The target is an AsnC/Lrp ligand binding domain-containing transcription regulator from Nitrososphaerota, possibly a single domain of it.

Target sequence: MTITVILHIYVESNKLENVCKLLNSMHEVSDVFEVTGDYDVIAVMEAESVSKFREILKTDLLKIEGIKAITSSIVLHTHKRNGEVLEV

Starting antibody Fv, numbered sequentially along each chain: VH: EVQLVESGGNLVQPGGSLRLSCEVSGFKIGKYLMSWVRQAPGQGLEWLSIIWTDGDTYYAESVKDRFTISRPDSKNTLYLQMNSLRAEDTGTYFCARLRPGSGLYMDVWGQGTTVTVSS VL: DIQMTQSPSSLSASVGDRVTITCQASQDIIDGLNWYQQKPGKAPKLLIYGADILHTGVSSKFSGSGSGTHFTLTISSLQPEDIATYYCQQGDYDGLSFGGGTKVEIK

All structures and binding changes described here were predicted by computation, and none was confirmed by measurement.

## Light D52V

Light D52V, in CDR-L2, was expected to reduce affinity. The aspartate had made no steady contact with the target, and the mutant could not be placed on the target with confidence. No lost contact explained the result, and the starting antibody remained the working design.

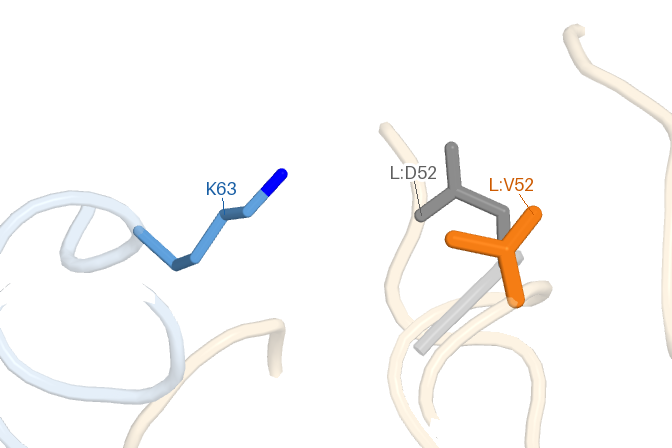
Light D52V with target K63, showing the old side chain in gray, the new one in orange and target residues in blue. Throughout, dashed lines are the polar contacts of just the one model drawn; the text follows the consensus of the predictions, so the two can differ.

## Heavy T53R

With heavy T53R in CDR-H2, predicted binding was reduced. The threonine had rested against target S25, in a helix, and formed a hydrogen bond with it. The arginine mutant had no reliable binding geometry, perhaps because a long, charged side chain could not fit so close to the target. Threonine was retained.

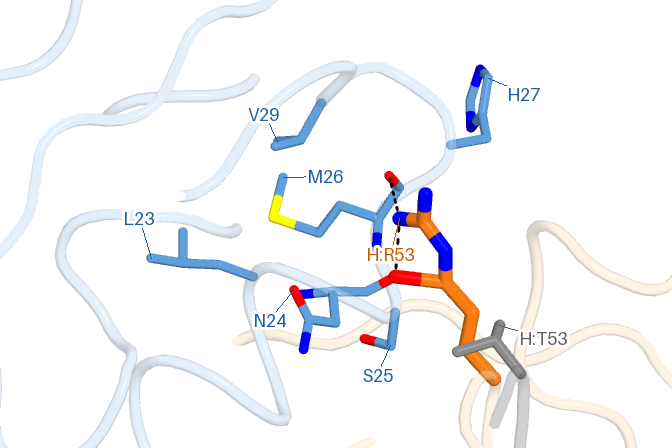
Heavy T53R with target N24, S25, M26 and H27.

## Light I30N and Y93F

Light I30N in CDR-L1 and light Y93F in CDR-L3 were together expected to enhance affinity. The isoleucine had only grazed target E65, whereas asparagine, whose amide can donate to a carboxylate, formed a hydrogen bond with it. Light Y93 had lain against target N18 and L22, and the phenylalanine, lacking the hydroxyl, lay against N18 and K21.

The hydrogen bond from heavy T53 to target S25 disappeared. Neither mutation was tested alone, so the gain belonged to the pair, and both entered the working design.

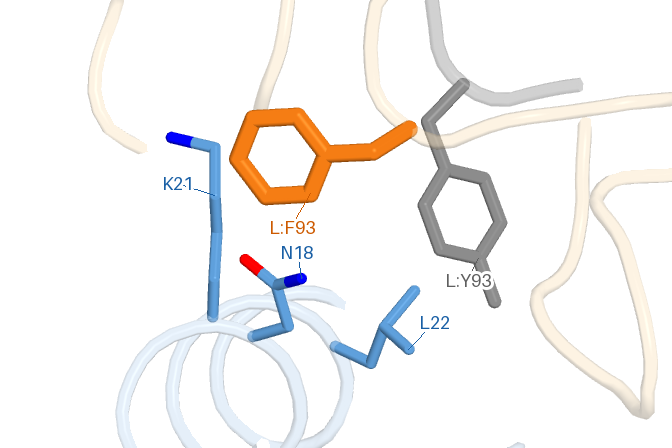
Light Y93F with target N18, K21 and L22.

## Heavy S102A

The modelled interaction got stronger with heavy S102A in CDR-H3. In the working design the serine had only brushed target K63, while alanine settled against it. A small nonpolar group plausibly suited the hydrocarbon stem of the lysine better than a hydroxyl did. This mutation was carried forward.

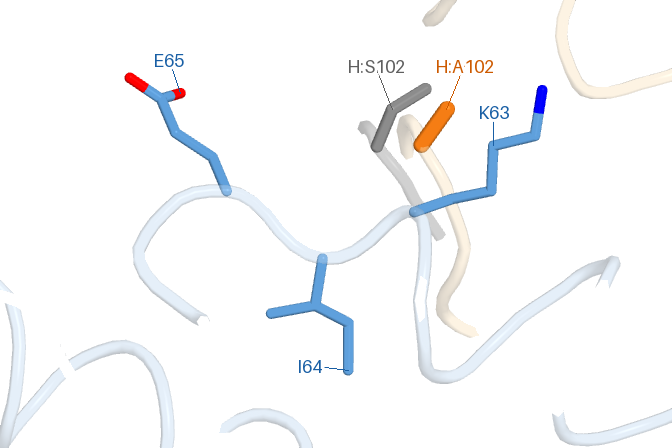
Heavy S102A with target K63, I64 and E65.

## Light D92L

Light D92L, in CDR-L3, left predicted binding essentially unchanged. Neither aspartate nor leucine held a steady contact with the target, which probably explained why exchanging a charge for a hydrophobic group mattered so little. The mutation was not adopted.

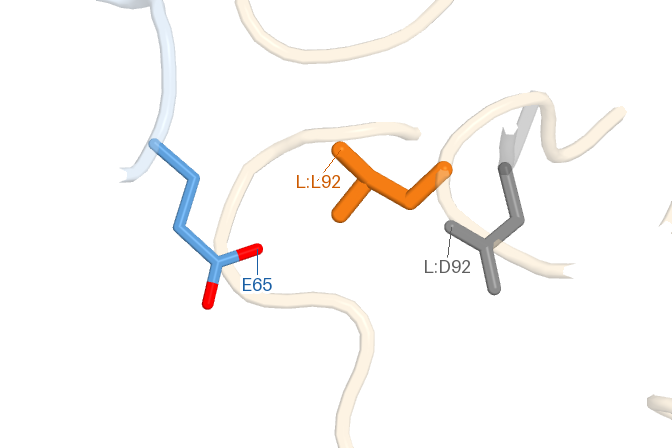
Light D92L with target E65.

## Heavy T53R and light D52A

Heavy T53R combined with light D52A was predicted to destabilize the complex severely. Heavy T53 had by then been hydrogen bonded to the backbone of target N24 while still touching S25, and light D52 had lain at the fringe of target K63. The mutant's placement was uncertain.

The arginine had already been unfavorable alone, and removing an acid near a lysine may have added to the cost, although the alanine's share was not isolated. Both were discarded.

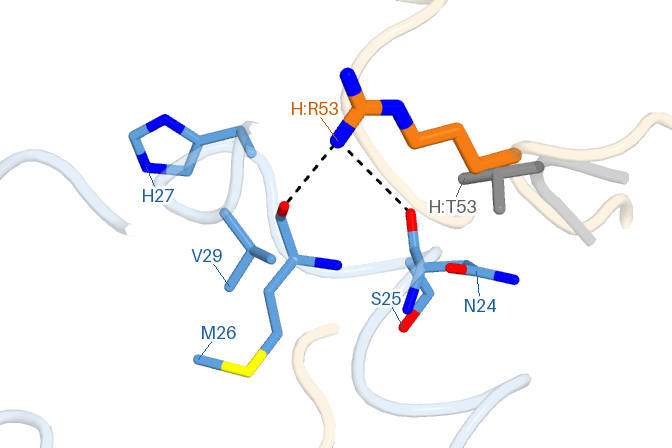
Heavy T53R with target N24, S25, M26 and H27.

## Heavy D56E and L104Y

Predicted binding was sharply reduced by heavy D56E in CDR-H2 together with heavy L104Y in CDR-H3. The aspartate had formed a salt bridge with target K21, and the leucine had made marginal contact with target L22. No dependable model of the mutant complex emerged.

Glutamate preserved the charge but lengthened the side chain, and tyrosine added bulk and a polar tip. Either could have disturbed the fit, and neither was kept.

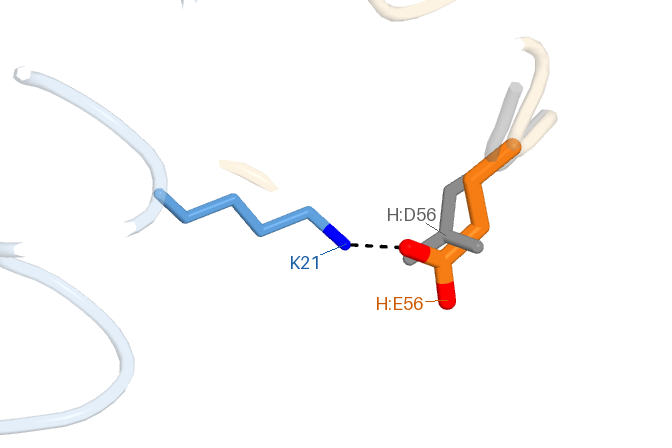
Heavy D56E with target K21.

## Heavy K31H

Heavy K31H, in CDR-H1, was expected to leave affinity about the same. Lysine and histidine both leaned on H27 in a target loop, suggesting that this contact did not depend on a full positive charge. The working design kept its lysine.

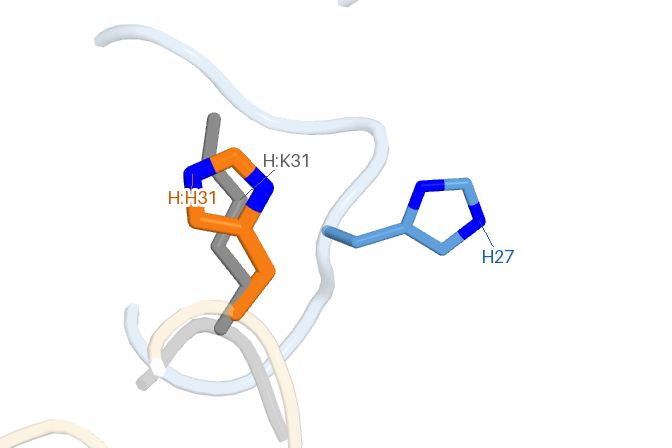
Heavy K31H with target H27.

## Heavy R99S and light I53S

The modelled interaction got much weaker with heavy R99S in CDR-H3 and light I53S in CDR-L2. The arginine had formed salt bridges with target E28 and D60, spanning a loop and a helix. The isoleucine had covered T59 and K63 on that helix.

The mutant could not be positioned reliably. Serine offered neither the arginine's reach and charge nor the isoleucine's nonpolar surface, but the two costs could not be separated. The pair was dropped.

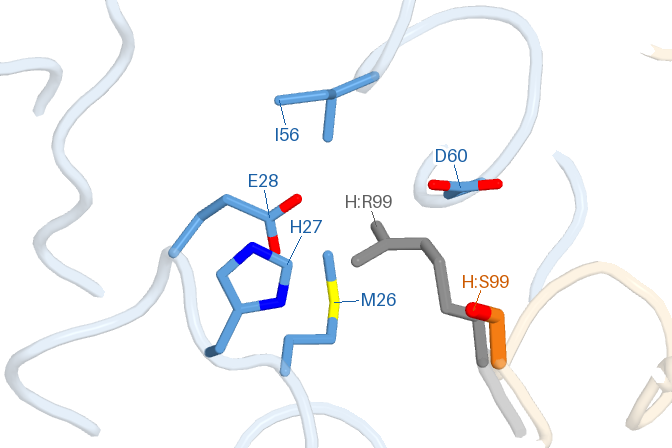
Heavy R99S with target M26, H27, E28, I56 and D60.

## Heavy L104V

Heavy L104V was predicted to destabilize the complex. The shorter valine lost the leucine's faint contact with target L22, and heavy P100 also came away from L22. The leucine may therefore have mattered mainly by supporting the shape of CDR-H3, and it stayed in place.

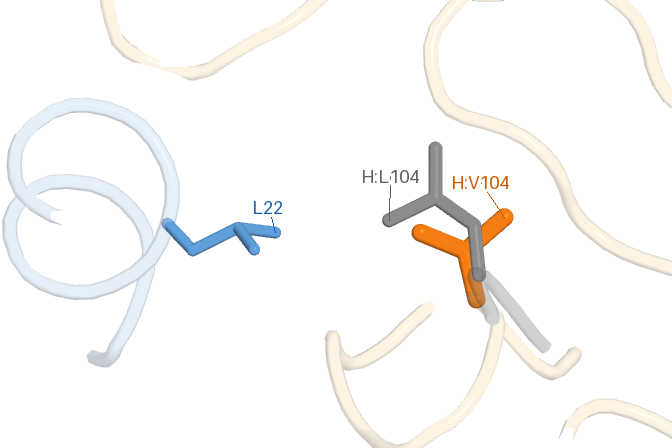
Heavy L104V with target L22.

## Heavy L104F and light T56Y

Heavy L104F, paired with light T56Y in CDR-L2, was expected to reduce affinity. Phenylalanine met target L22 more fully than leucine had, but heavy P100 again lost its contact there. Light T56 had skimmed target E55, and tyrosine found no lasting partner.

Both a smaller and a larger residue at heavy 104 had thus coincided with the loss of the proline contact, consistent with a size preference, though the light mutation could also have contributed. Neither was retained.

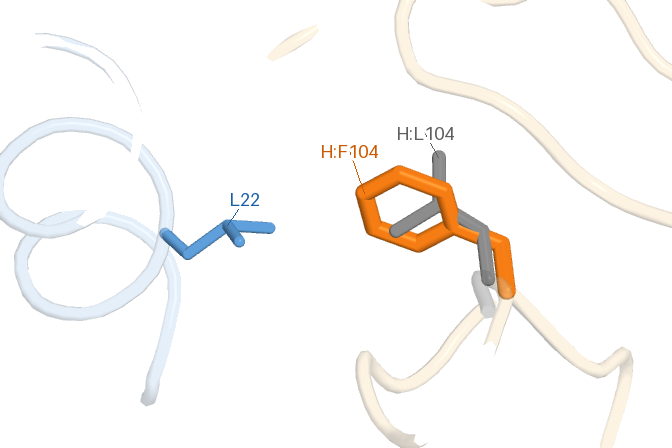
Heavy L104F with target L22.

## Light Y49K

With light Y49K, a framework mutation next to CDR-L2, predicted binding was greatly improved. The tyrosine had simply rested on target T59. Lysine formed a hydrogen bond with T59 and a salt bridge with target D60, while heavy Y105 gained closer packing against D60.

A flexible side chain ending in a positive charge appeared to complement this hydroxyl and carboxylate better than an aromatic ring. The mutation joined the working design.

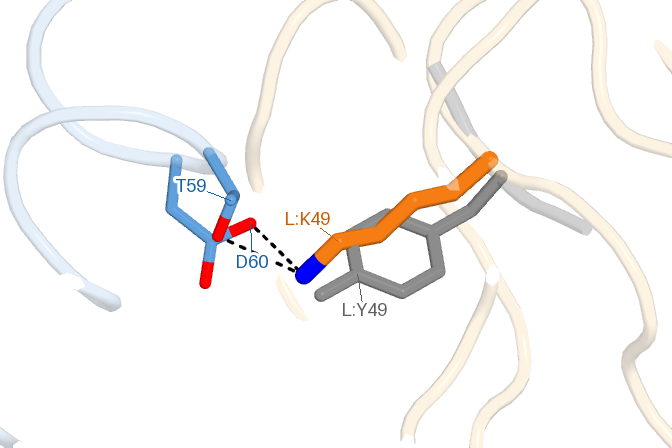
Light Y49K with target T59 and D60.

## Heavy Y105H

The modelled interaction got weaker with heavy Y105H in CDR-H3. Tyrosine had both hydrogen bonded to target D60 and pressed against it, whereas the shorter histidine scarcely reached it. Light K49 also lost its hydrogen bond to target T59, suggesting that the residues around D60 supported one another. Tyrosine was kept.

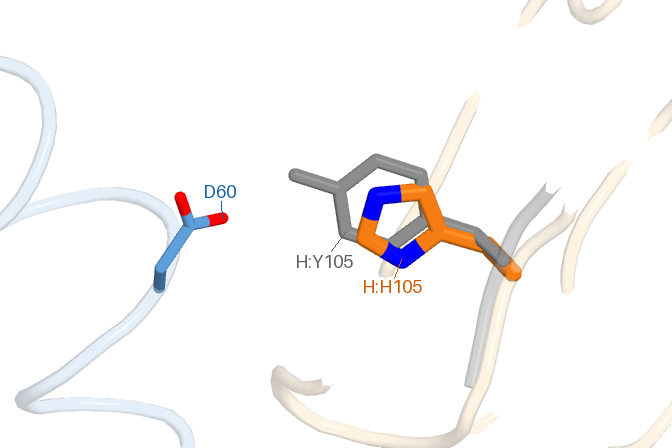
Heavy Y105H with target D60.

## Heavy T53V

Predicted binding was effectively unchanged by heavy T53V. Valine preserved the contact with target S25 but could not make the hydrogen bond to the N24 backbone, and heavy W52 lost touch with S25. Since valine resembles threonine in shape and arginine had been unfavorable, compactness seemed to matter more here than the hydroxyl. The working design did not change.

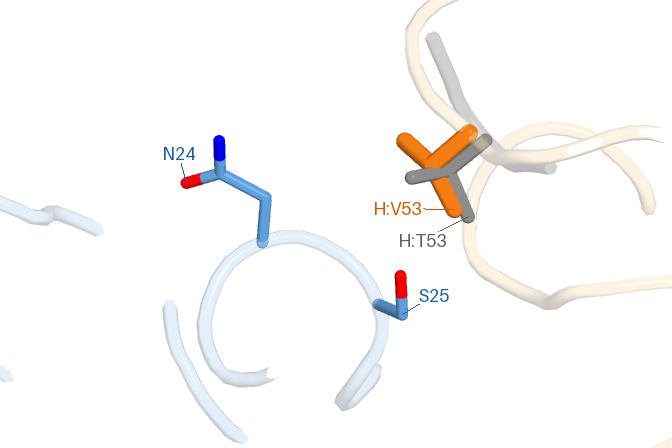
Heavy T53V with target N24 and S25.

## Heavy D56L and light F93W

Heavy D56L with light F93W was expected to reduce affinity substantially. Leucine gave up the salt bridge to target K21 and kept only a glancing contact. Light F93 had by then spanned target N18, K21 and L22, while the larger tryptophan retained N18 and K21 but not L22.

The missing charge pair was a plausible cause, but the ring change could have contributed too. Both mutations were set aside.

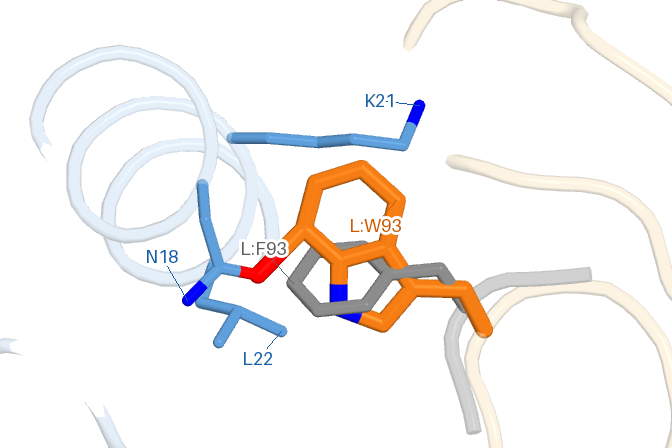
Light F93W with target N18, K21 and L22.

## Heavy A102I

Heavy A102I was predicted to destabilize the complex markedly. Isoleucine made fuller contact with target K63 than alanine, which only just reached it in this working design. However, light D31 lost its salt bridge to K63, light K49 its hydrogen bond to target T59, and heavy Y105 its packing against target D60.

The branched side chain probably crowded this helix, gaining local contact at its neighbors' expense. Alanine was retained.

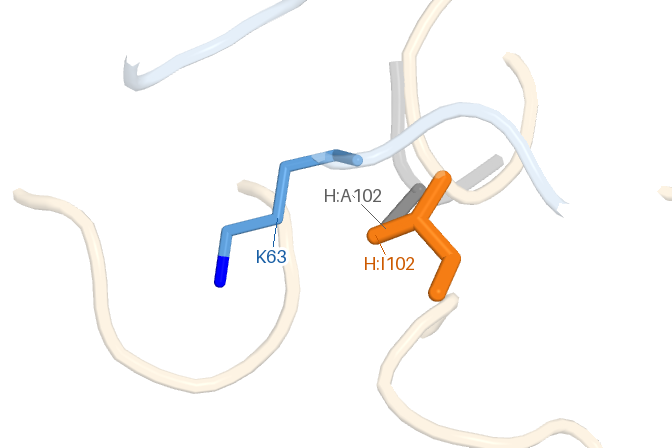
Heavy A102I with target K63.

## The resulting design

The best design carried heavy S102A and light I30N, Y49K and Y93F. Its predicted binding was greatly improved over the start, and its interface was modelled with confidence.

Final sequence: VH: EVQLVESGGNLVQPGGSLRLSCEVSGFKIGKYLMSWVRQAPGQGLEWLSIIWTDGDTYYAESVKDRFTISRPDSKNTLYLQMNSLRAEDTGTYFCARLRPGAGLYMDVWGQGTTVTVSS VL: DIQMTQSPSSLSASVGDRVTITCQASQDINDGLNWYQQKPGKAPKLLIKGADILHTGVSSKFSGSGSGTHFTLTISSLQPEDIATYYCQQGDFDGLSFGGGTKVEIK

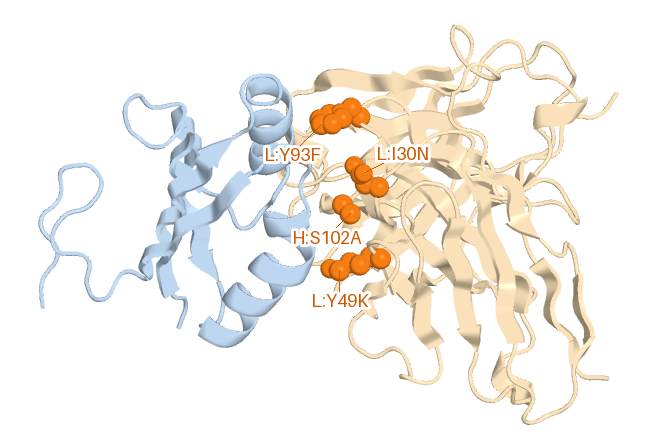
The whole final complex, with the target in pale blue, the antibody in pale orange and the side chains that differ from the start as orange spheres.

## What the predictions favored

Along the target helix bearing T59, D60 and K63, the predictions favored complementary charges and polar groups. Lysine at light 49 gave the largest predicted gain from a single mutation, and tyrosine at heavy 105 was preferred to histidine. Heavy R99 paired with target E28 and D60, and light D31 with K63. Light I53 supplied nonpolar cover, and light T56 hydrogen bonded to target E55.

On the other helix, target K21 was met by the aspartates at heavy 54 and 56. Heavy W52, heavy P100 and light F93 provided nonpolar surface around target L22. Heavy L33 and a compact threonine or valine at heavy 53 fitted against target S25, while heavy Y32 engaged H27 in the following loop. Light N30 was favored together with F93, although its hydrogen bond to target E65 did not persist in the final model.

The predictions favored alanine at heavy 102, leucine at heavy 104 and aspartate at light 52, while the substitutions tried at heavy 31 and light 92 made little difference. They argued against bulk at heavy 53 or 102 and, on evidence from paired mutations only, against replacing heavy D56, heavy R99 or light I53. Added contact at one residue was not favored when it came at the cost of the surrounding interactions.